How a small helical binder meets an acidic face of D-ribose pyranase

Which surface of the target does the binder cover? The target is D-ribose pyranase, and the binder is a 94-residue helical protein. It sits on a face rich in acidic side chains, with a few greasy patches and a glycine-containing loop among them. Every structure and every binding outcome described here is computed; nothing has been measured.

The target's sequence: MKKGGILNPAICSLLAELGHMDELLIVDAGYPLPPDGHVIDLTLTPGIPRFLDVLRAVAEELVIESITVASEITEFSPKLYQEILKIVGDVDVDEIPHHEFKEQSLGVKGIIRTAEFTPYANVRLLSGSAF

The starting binder's sequence: SAIKQMLRKIIRKTPNALLRKLLNLQRYIVKEMSKGKEIPQSDVNQLKSLIREVRKDPKLARKHKKYMKEIRAEAKTPQDFRQVNFLEKVVRQA

A model of the two together, with the target as the first chain:
């Protein structure tokens, strides 16, 4: 069995397949899912799993070049935003209106859905180079 | 650099995933050039490959050509010109 890290087979497979400049989306429970998207739905019950727990697990195994968030997060969920920034570290951060965020995110390699109920708990990760 | 900053602005308004992937790689390359790093051939090959894919869609090709002109227009310093010249060279070679 794995010693630790991410145990979910679908997430492990997705992270292993991400190439340089591919994008991954981690979203809250209310985020609209595209019908043909590659969705890994982790929801069990409200708050399980939480957004930050999923992000933290991914960030330990993915080289993150930059992130994008909806600009509305600064007003509606500032504490969650601060925690996102702590987890991802010193990377470029782009803020765009939520409607543009949703439009841009239709083409990502995969979507991890969490059971987070905090508004605007959505991040798009740009995969970087390990070497 | 002014090239990186212009690419950031363009990326923020680019809804198409293929074109955004191309522009993100361009931004990454100019960031690495600003650090004085040599650009690996694998990154150059990936850039060429994405340019070829963008060219298959005439609408995306026109937008990319327009963005390359906008990026050129922002060049001010010798570093800016080295960065945009490198990107344009790869576009021509693709």

How does the starting binder meet that face? Its first two helices do most of the work. In the model, Arg8, Arg27 and Lys31 pair with the target's Asp92, Asp94 and Glu65, while Lys21 pairs with Asp22 and Arg20 with Glu23. Leu25 and Tyr28 cover the target's Met21, and Ala17 sits against Gly107. This binder is the first template; each trial changes the current template, which moves on only when a trial is predicted to improve it.

What happens when lysine 4 to alanine, in helix 1, is combined with threonine 14 to valine, in the loop after it? The pair is predicted to bind more tightly, and becomes the template. Lys4 gives up a salt bridge with the target's Asp92, and residue 14 only grazes Gln104 before and after. Arg8 now lies against Asp92 and Asp94, though Arg27 loses its salt bridge with Asp94. Perhaps removing one positive charge leaves the acids freer for Arg8, but the two replacements are not separated.

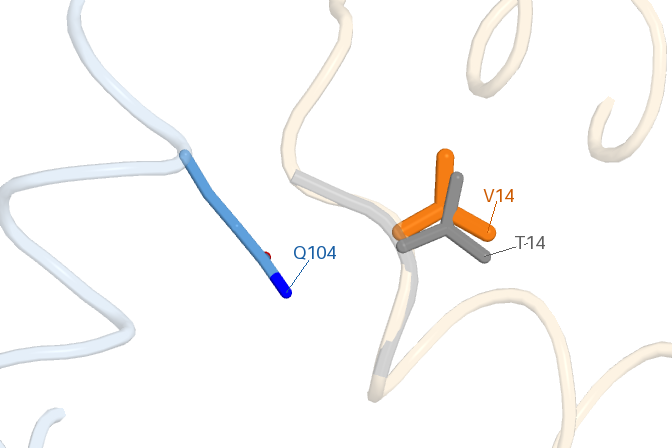
Close-up of threonine 14 to valine near the target's Gln104, with the old side chain gray, the new one orange and the target's residue blue. The close-ups each come from a single predicted structure, whose polar contacts are dashed; a bond that most other predictions lack is treated as absent in the text.

What do arginine 12 to lysine, in helix 1, and leucine 87 to isoleucine, in helix 5, do together? Again the design is predicted to bind more tightly, so both are carried forward. Lys12 still lies against the target's Asp94 and Ile96 and keeps its backbone hydrogen bond to Gln104, but the side chain's hydrogen bond to the backbone of Glu95 is gone. Residue 87 has no steady contact with the target in either form. The contacts do not explain the gain.

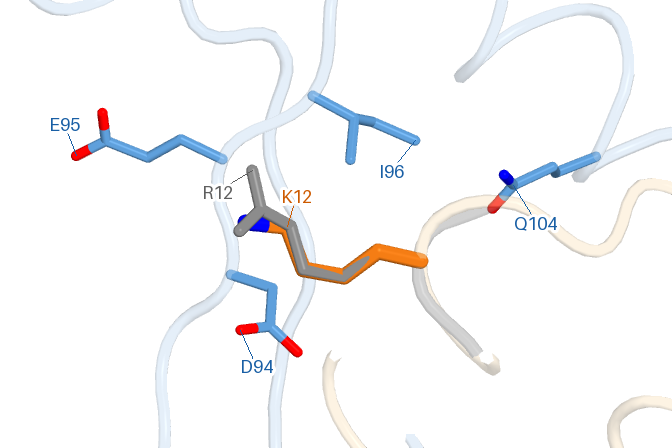
Close-up of arginine 12 to lysine, with the target's Asp94, Glu95, Ile96 and Gln104.

Can positions away from the target matter, as with isoleucine 51 to threonine in helix 3 and lysine 59 to glutamate in helix 4? Tighter binding is predicted for this pair, and the template takes on both. Neither residue touches the target steadily before or after. The one shift at the interface is that Arg20 moves its packing from the target's Gln104 to Arg124, which is too little to account for the result.

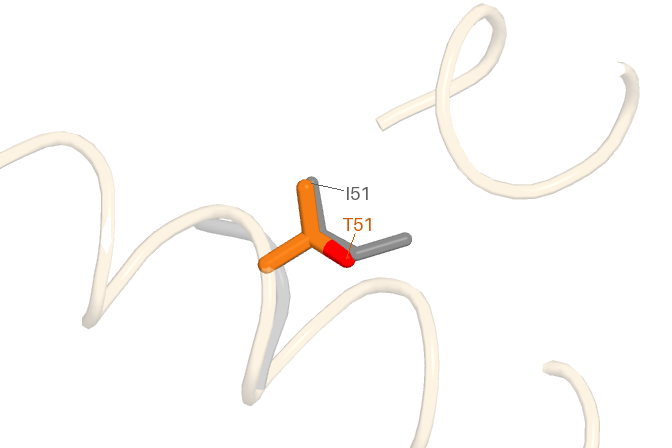
Close-up of isoleucine 51 to threonine, where no target residue is close enough to be drawn.

What if two positive side chains become neutral, with arginine 8 to isoleucine in helix 1 and lysine 21 to glutamine in helix 2? This trial is predicted to bind more weakly, and the template stays. Arg8 had salt bridges with the target's Asp92 and Asp94 and a hydrogen bond to the backbone of Val93; Ile8 merely brushes Asp94. Gln21 stays against Met21 but trades a salt bridge with Asp22 for a hydrogen bond. The likely reason is lost positive charge opposite acids.

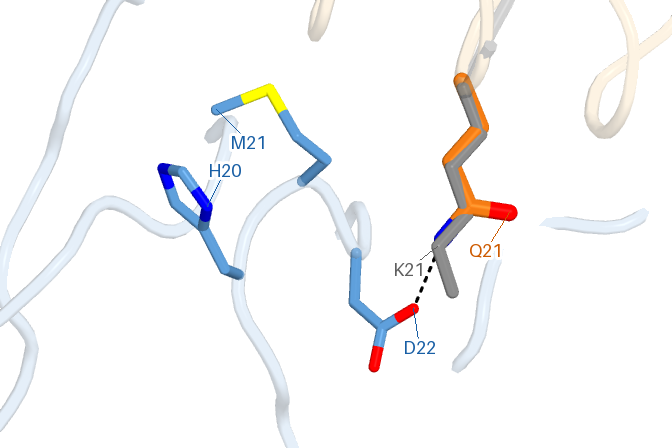
Close-up of lysine 21 to glutamine, with the target's His20, Met21 and Asp22.

And alanine 17 to glycine with lysine 31 to glutamine, both in helix 2? The design is predicted to bind much more weakly and is set aside. In the template, Ala17 rests on the target's Gly107, and Lys31 forms salt bridges with Glu65 and Asp92. The model gives no dependable placement for the altered binder, so its new contacts cannot be read. Glutamine's lack of charge may be part of the trouble.

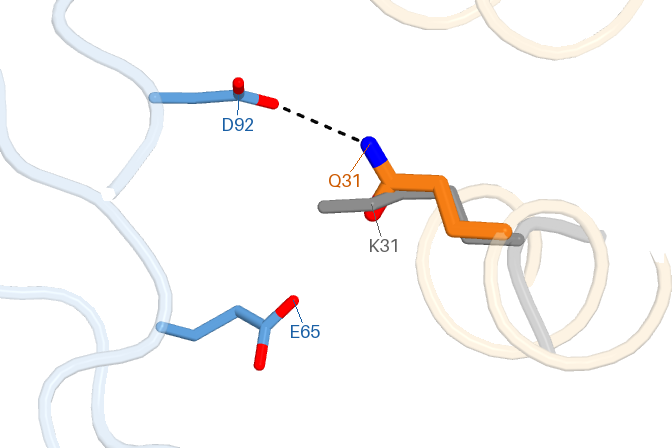
Close-up of lysine 31 to glutamine, with the target's Glu65 and Asp92.

Does more greasy bulk help in helix 2, through asparagine 24 to isoleucine and leucine 25 to phenylalanine? Far weaker binding is predicted, and the template is unchanged. Both new side chains keep their predecessors' partners, Leu126 and Met21 of the target. The damage shows nearby: Arg20 loses its packing on Glu23 and its hydrogen bond to the backbone of Gln104, and Arg8 no longer lies against Asp94. The added size may disturb these neighbors.

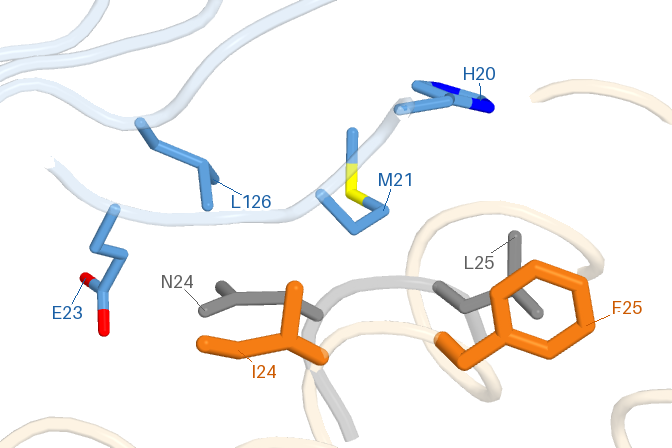
Close-up of asparagine 24 to isoleucine and leucine 25 to phenylalanine, with the target's His20, Met21, Glu23 and Leu126.

What follows from proline 15 to threonine, in the loop, and glutamine 46 to glutamate, in helix 3? Binding is predicted to be weaker, so neither is kept. Pro15 sits against the target's Glu103, whereas Thr15 only skims Glu103 and Gln104. Gln46 has a hydrogen bond to the backbone of His20, which Glu46 loses. A new negative charge is a doubtful fit for so acidic a face.

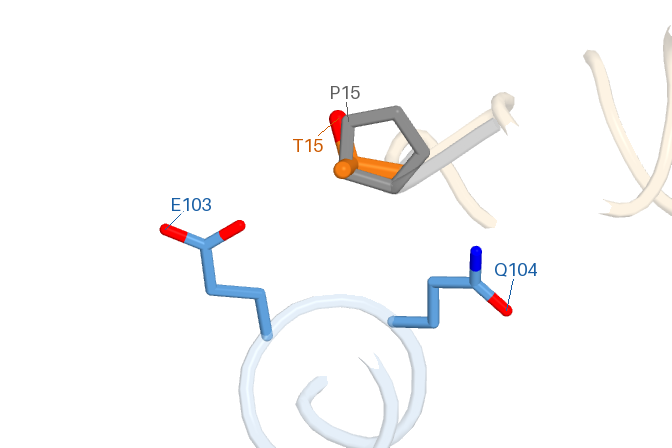
Close-up of proline 15 to threonine, with the target's Glu103 and Gln104.

How do two aromatic side chains fare, lysine 12 to tyrosine in helix 1 and alanine 17 to phenylalanine in helix 2? Together they are predicted to bind much more weakly, and the template holds. Tyr12 keeps Ile96 and the backbone hydrogen bond to Gln104 but leaves the target's Asp94. Phe17 still meets Gly107, yet Arg8 loses its contacts with Asp92. Phenylalanine is far larger than alanine, so crowding is a plausible cause.

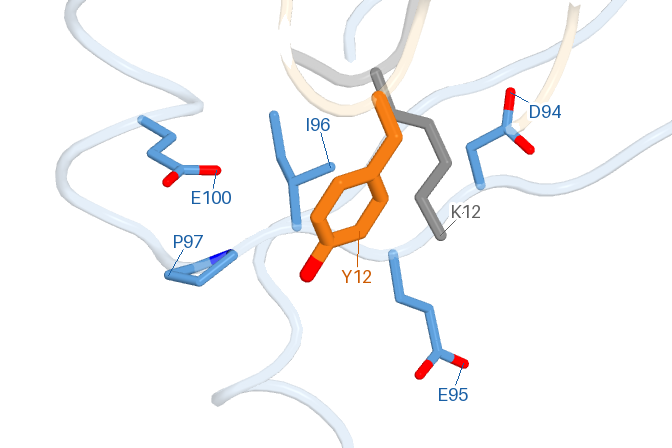
Close-up of lysine 12 to tyrosine, with the target's Asp94, Glu95, Ile96, Pro97 and Glu100.

Is a positive charge enough at position 20, when arginine 20 to lysine is joined in helix 2 by tyrosine 28 to glutamine? The pair is predicted to bind far more weakly and is not adopted. Arg20 pairs with the target's Glu23 and hydrogen-bonds to the backbone of Gln104; Tyr28 covers His20, Met21 and Glu65. No trustworthy pose emerges for the new design. Glutamine lacks tyrosine's aromatic ring, which may matter, but the trial cannot say which replacement does the harm.

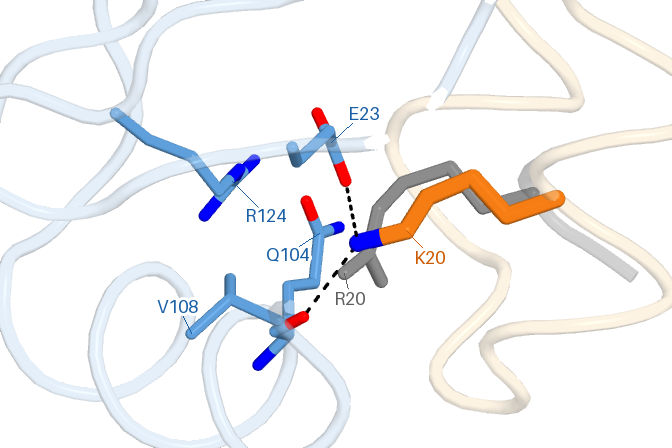
Close-up of arginine 20 to lysine, with the target's Glu23, Gln104, Val108 and Arg124.

Can lysine stand in at position 8, with arginine 8 to lysine tried alongside proline 15 to serine? The result is predicted to bind more weakly, leaving the template as it was. Lys8 keeps its salt bridge with the target's Asp94 but loses Asp92 and the hydrogen bond to the backbone of Val93. Ser15 still rests on Glu103. Arginine's larger charged group probably serves this cluster better than lysine's.

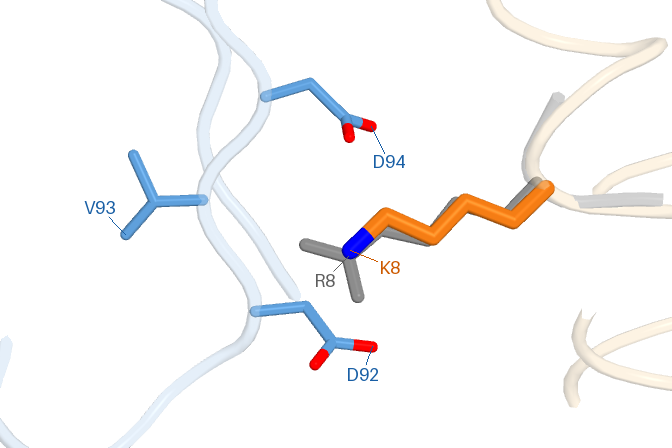
Close-up of arginine 8 to lysine, with the target's Asp92, Val93 and Asp94.

What about leucine 25 to methionine, in helix 2, with glutamine 46 to valine, in helix 3? Weaker binding is the prediction, and both are dropped. Met25 reaches the target's His20 as well as Met21, so its own contacts do not shrink. Val46 has no steady contact, and Tyr28 loses its packing on Glu65. Valine's side chain cannot hydrogen-bond as glutamine's does, a likely part of the cost.

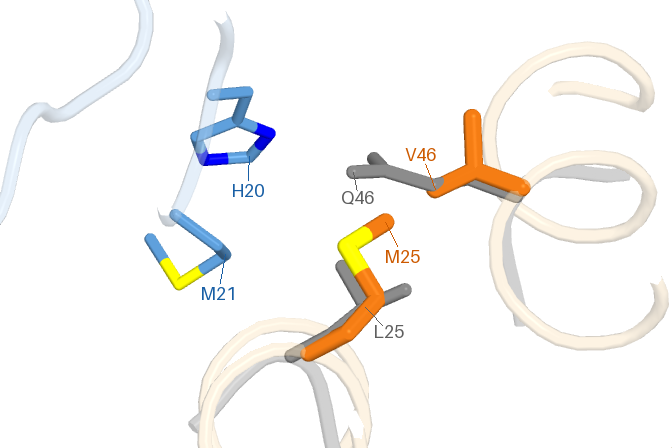
Close-up of leucine 25 to methionine and glutamine 46 to valine, with the target's His20 and Met21.

What do arginine 20 to leucine and leucine 25 to threonine, both in helix 2, bring about? The design is predicted to bind much more weakly, so the template remains. Leu20 packs on the target's Gln104 but has no charge for Glu23, and Thr25 scarcely meets Met21. Arg8 also loses its contacts with Asp92, despite new backbone hydrogen bonds to Gln104 from Ile11 and Val14. Lost charge and lost greasy surface both plausibly contribute.

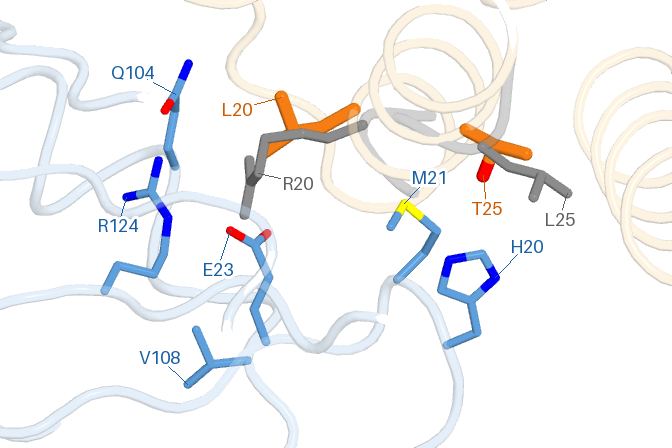
Close-up of arginine 20 to leucine and leucine 25 to threonine, with the target's His20, Met21, Glu23, Gln104, Val108 and Arg124.

Does an extra salt bridge pay, when proline 15 to arginine is paired with lysine 31 to tyrosine? Much weaker binding is predicted, and the pair is rejected. Arg15 does gain a salt bridge with the target's Glu103. Tyr31, however, has only a hydrogen bond to Asp92 where Lys31 had salt bridges with Asp92 and Glu65. Losing that positive charge may outweigh the gain.

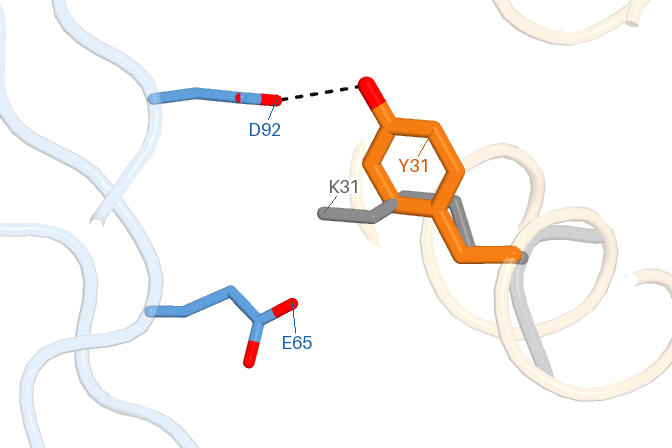
Close-up of lysine 31 to tyrosine, with the target's Glu65 and Asp92.

What if lysine 12 to arginine, which restores the starting residue, comes with tyrosine 28 to glutamate? The two are predicted to bind far more weakly, and the template stands. Arg12 has the same contacts as Lys12. Glu28 loses the packing on the target's His20 and Met21 and places its negative charge near Glu65, where repulsion is the likely problem.

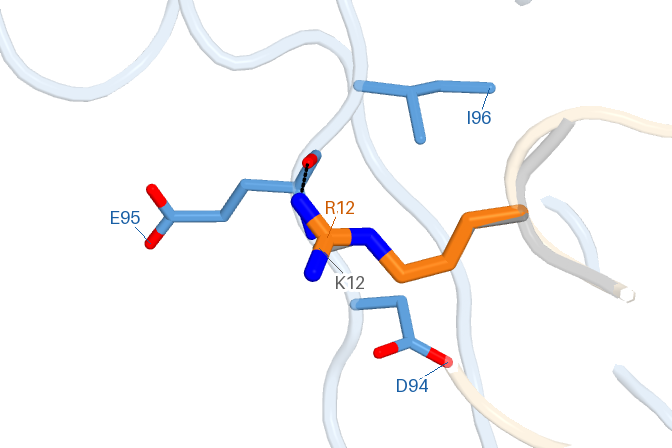
Close-up of lysine 12 to arginine, with the target's Asp94, Glu95 and Ile96.

And the same lysine 12 to arginine with glutamine 46 to glutamate instead? This version is predicted to bind more weakly, though not drastically so, and goes no further. Arg12 again matches Lys12 in its contacts, while Glu46 loses the hydrogen bond to the backbone of the target's His20. Since the previous trial shares the arginine, the comparison suggests that glutamate costs more at position 28 than at 46.

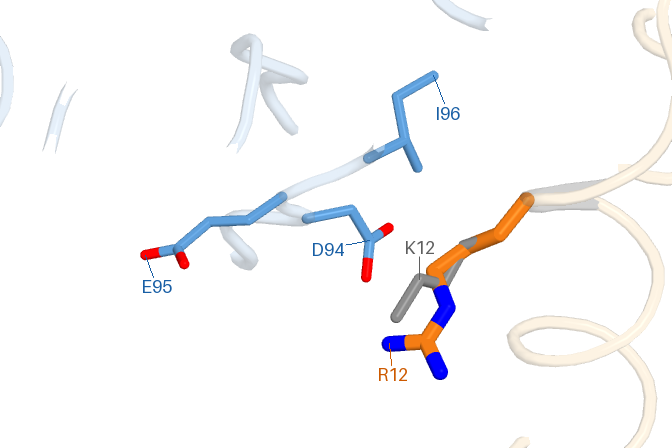
Close-up of lysine 12 to arginine, with the target's Asp94, Glu95 and Ile96.

Can arginine 20 to tyrosine work beside asparagine 24 to leucine, in helix 2? Much weaker binding is predicted, and the template is retained. Tyr20 hydrogen-bonds to the target's Glu23 but cannot form a salt bridge with it, and Leu24 adds Met21 to its contact with Leu126. Elsewhere, Arg8 leaves Asp94 and Ala17 leaves Gly107. The missing charge at position 20 is a reasonable suspect.

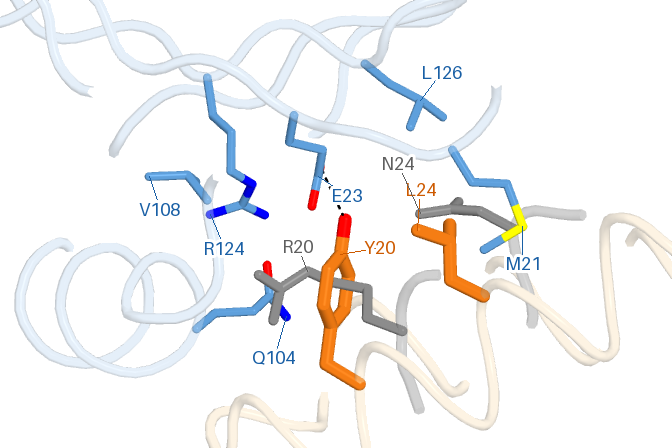
Close-up of arginine 20 to tyrosine and asparagine 24 to leucine, with the target's Met21, Glu23, Gln104, Val108, Arg124 and Leu126.

Which design comes out best? It is the template formed in the third trial, carrying alanine 4, lysine 12, valine 14, threonine 51, glutamate 59 and isoleucine 87. It is predicted to bind far more tightly than the starting binder.

The best design's sequence: SAIAQMLRKIIKKVPNALLRKLLNLQRYIVKEMSKGKEIPQSDVNQLKSLTREVRKDPELARKHKKYMKEIRAEAKTPQDFRQVNFIEKVVRQA

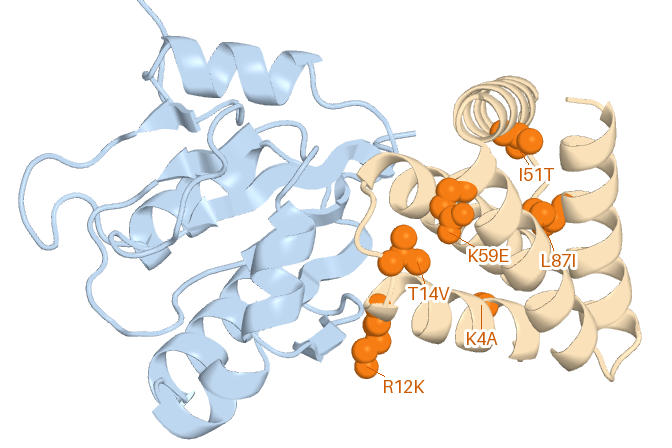
The whole final complex, with the target pale blue, the binder pale orange and the side chains that differ from the start shown as orange spheres.

What, then, does this target want from a binder? The predictions favor positive side chains facing its acids: arginine at position 8 for Asp92 and Asp94, arginine at 20 for Glu23, and lysine at 21 and 31 for Asp22, Glu65 and Asp92. They do not favor charge everywhere, since the design without Lys4 does better and an added arginine at 15 comes with a loss. Between the charges, they favor leucine at 25 and tyrosine at 28 over Met21, small alanine at 17 against Gly107, asparagine at 24, proline at 15 and glutamine at 46. What to avoid is negative charge at 28 or 46, neutral side chains in place of the key positive ones, and extra bulk at 17. Most of these lessons come from paired replacements, so the share owed to each position remains uncertain, and the gains linked to positions 51, 59 and 87 have no explanation in the contacts.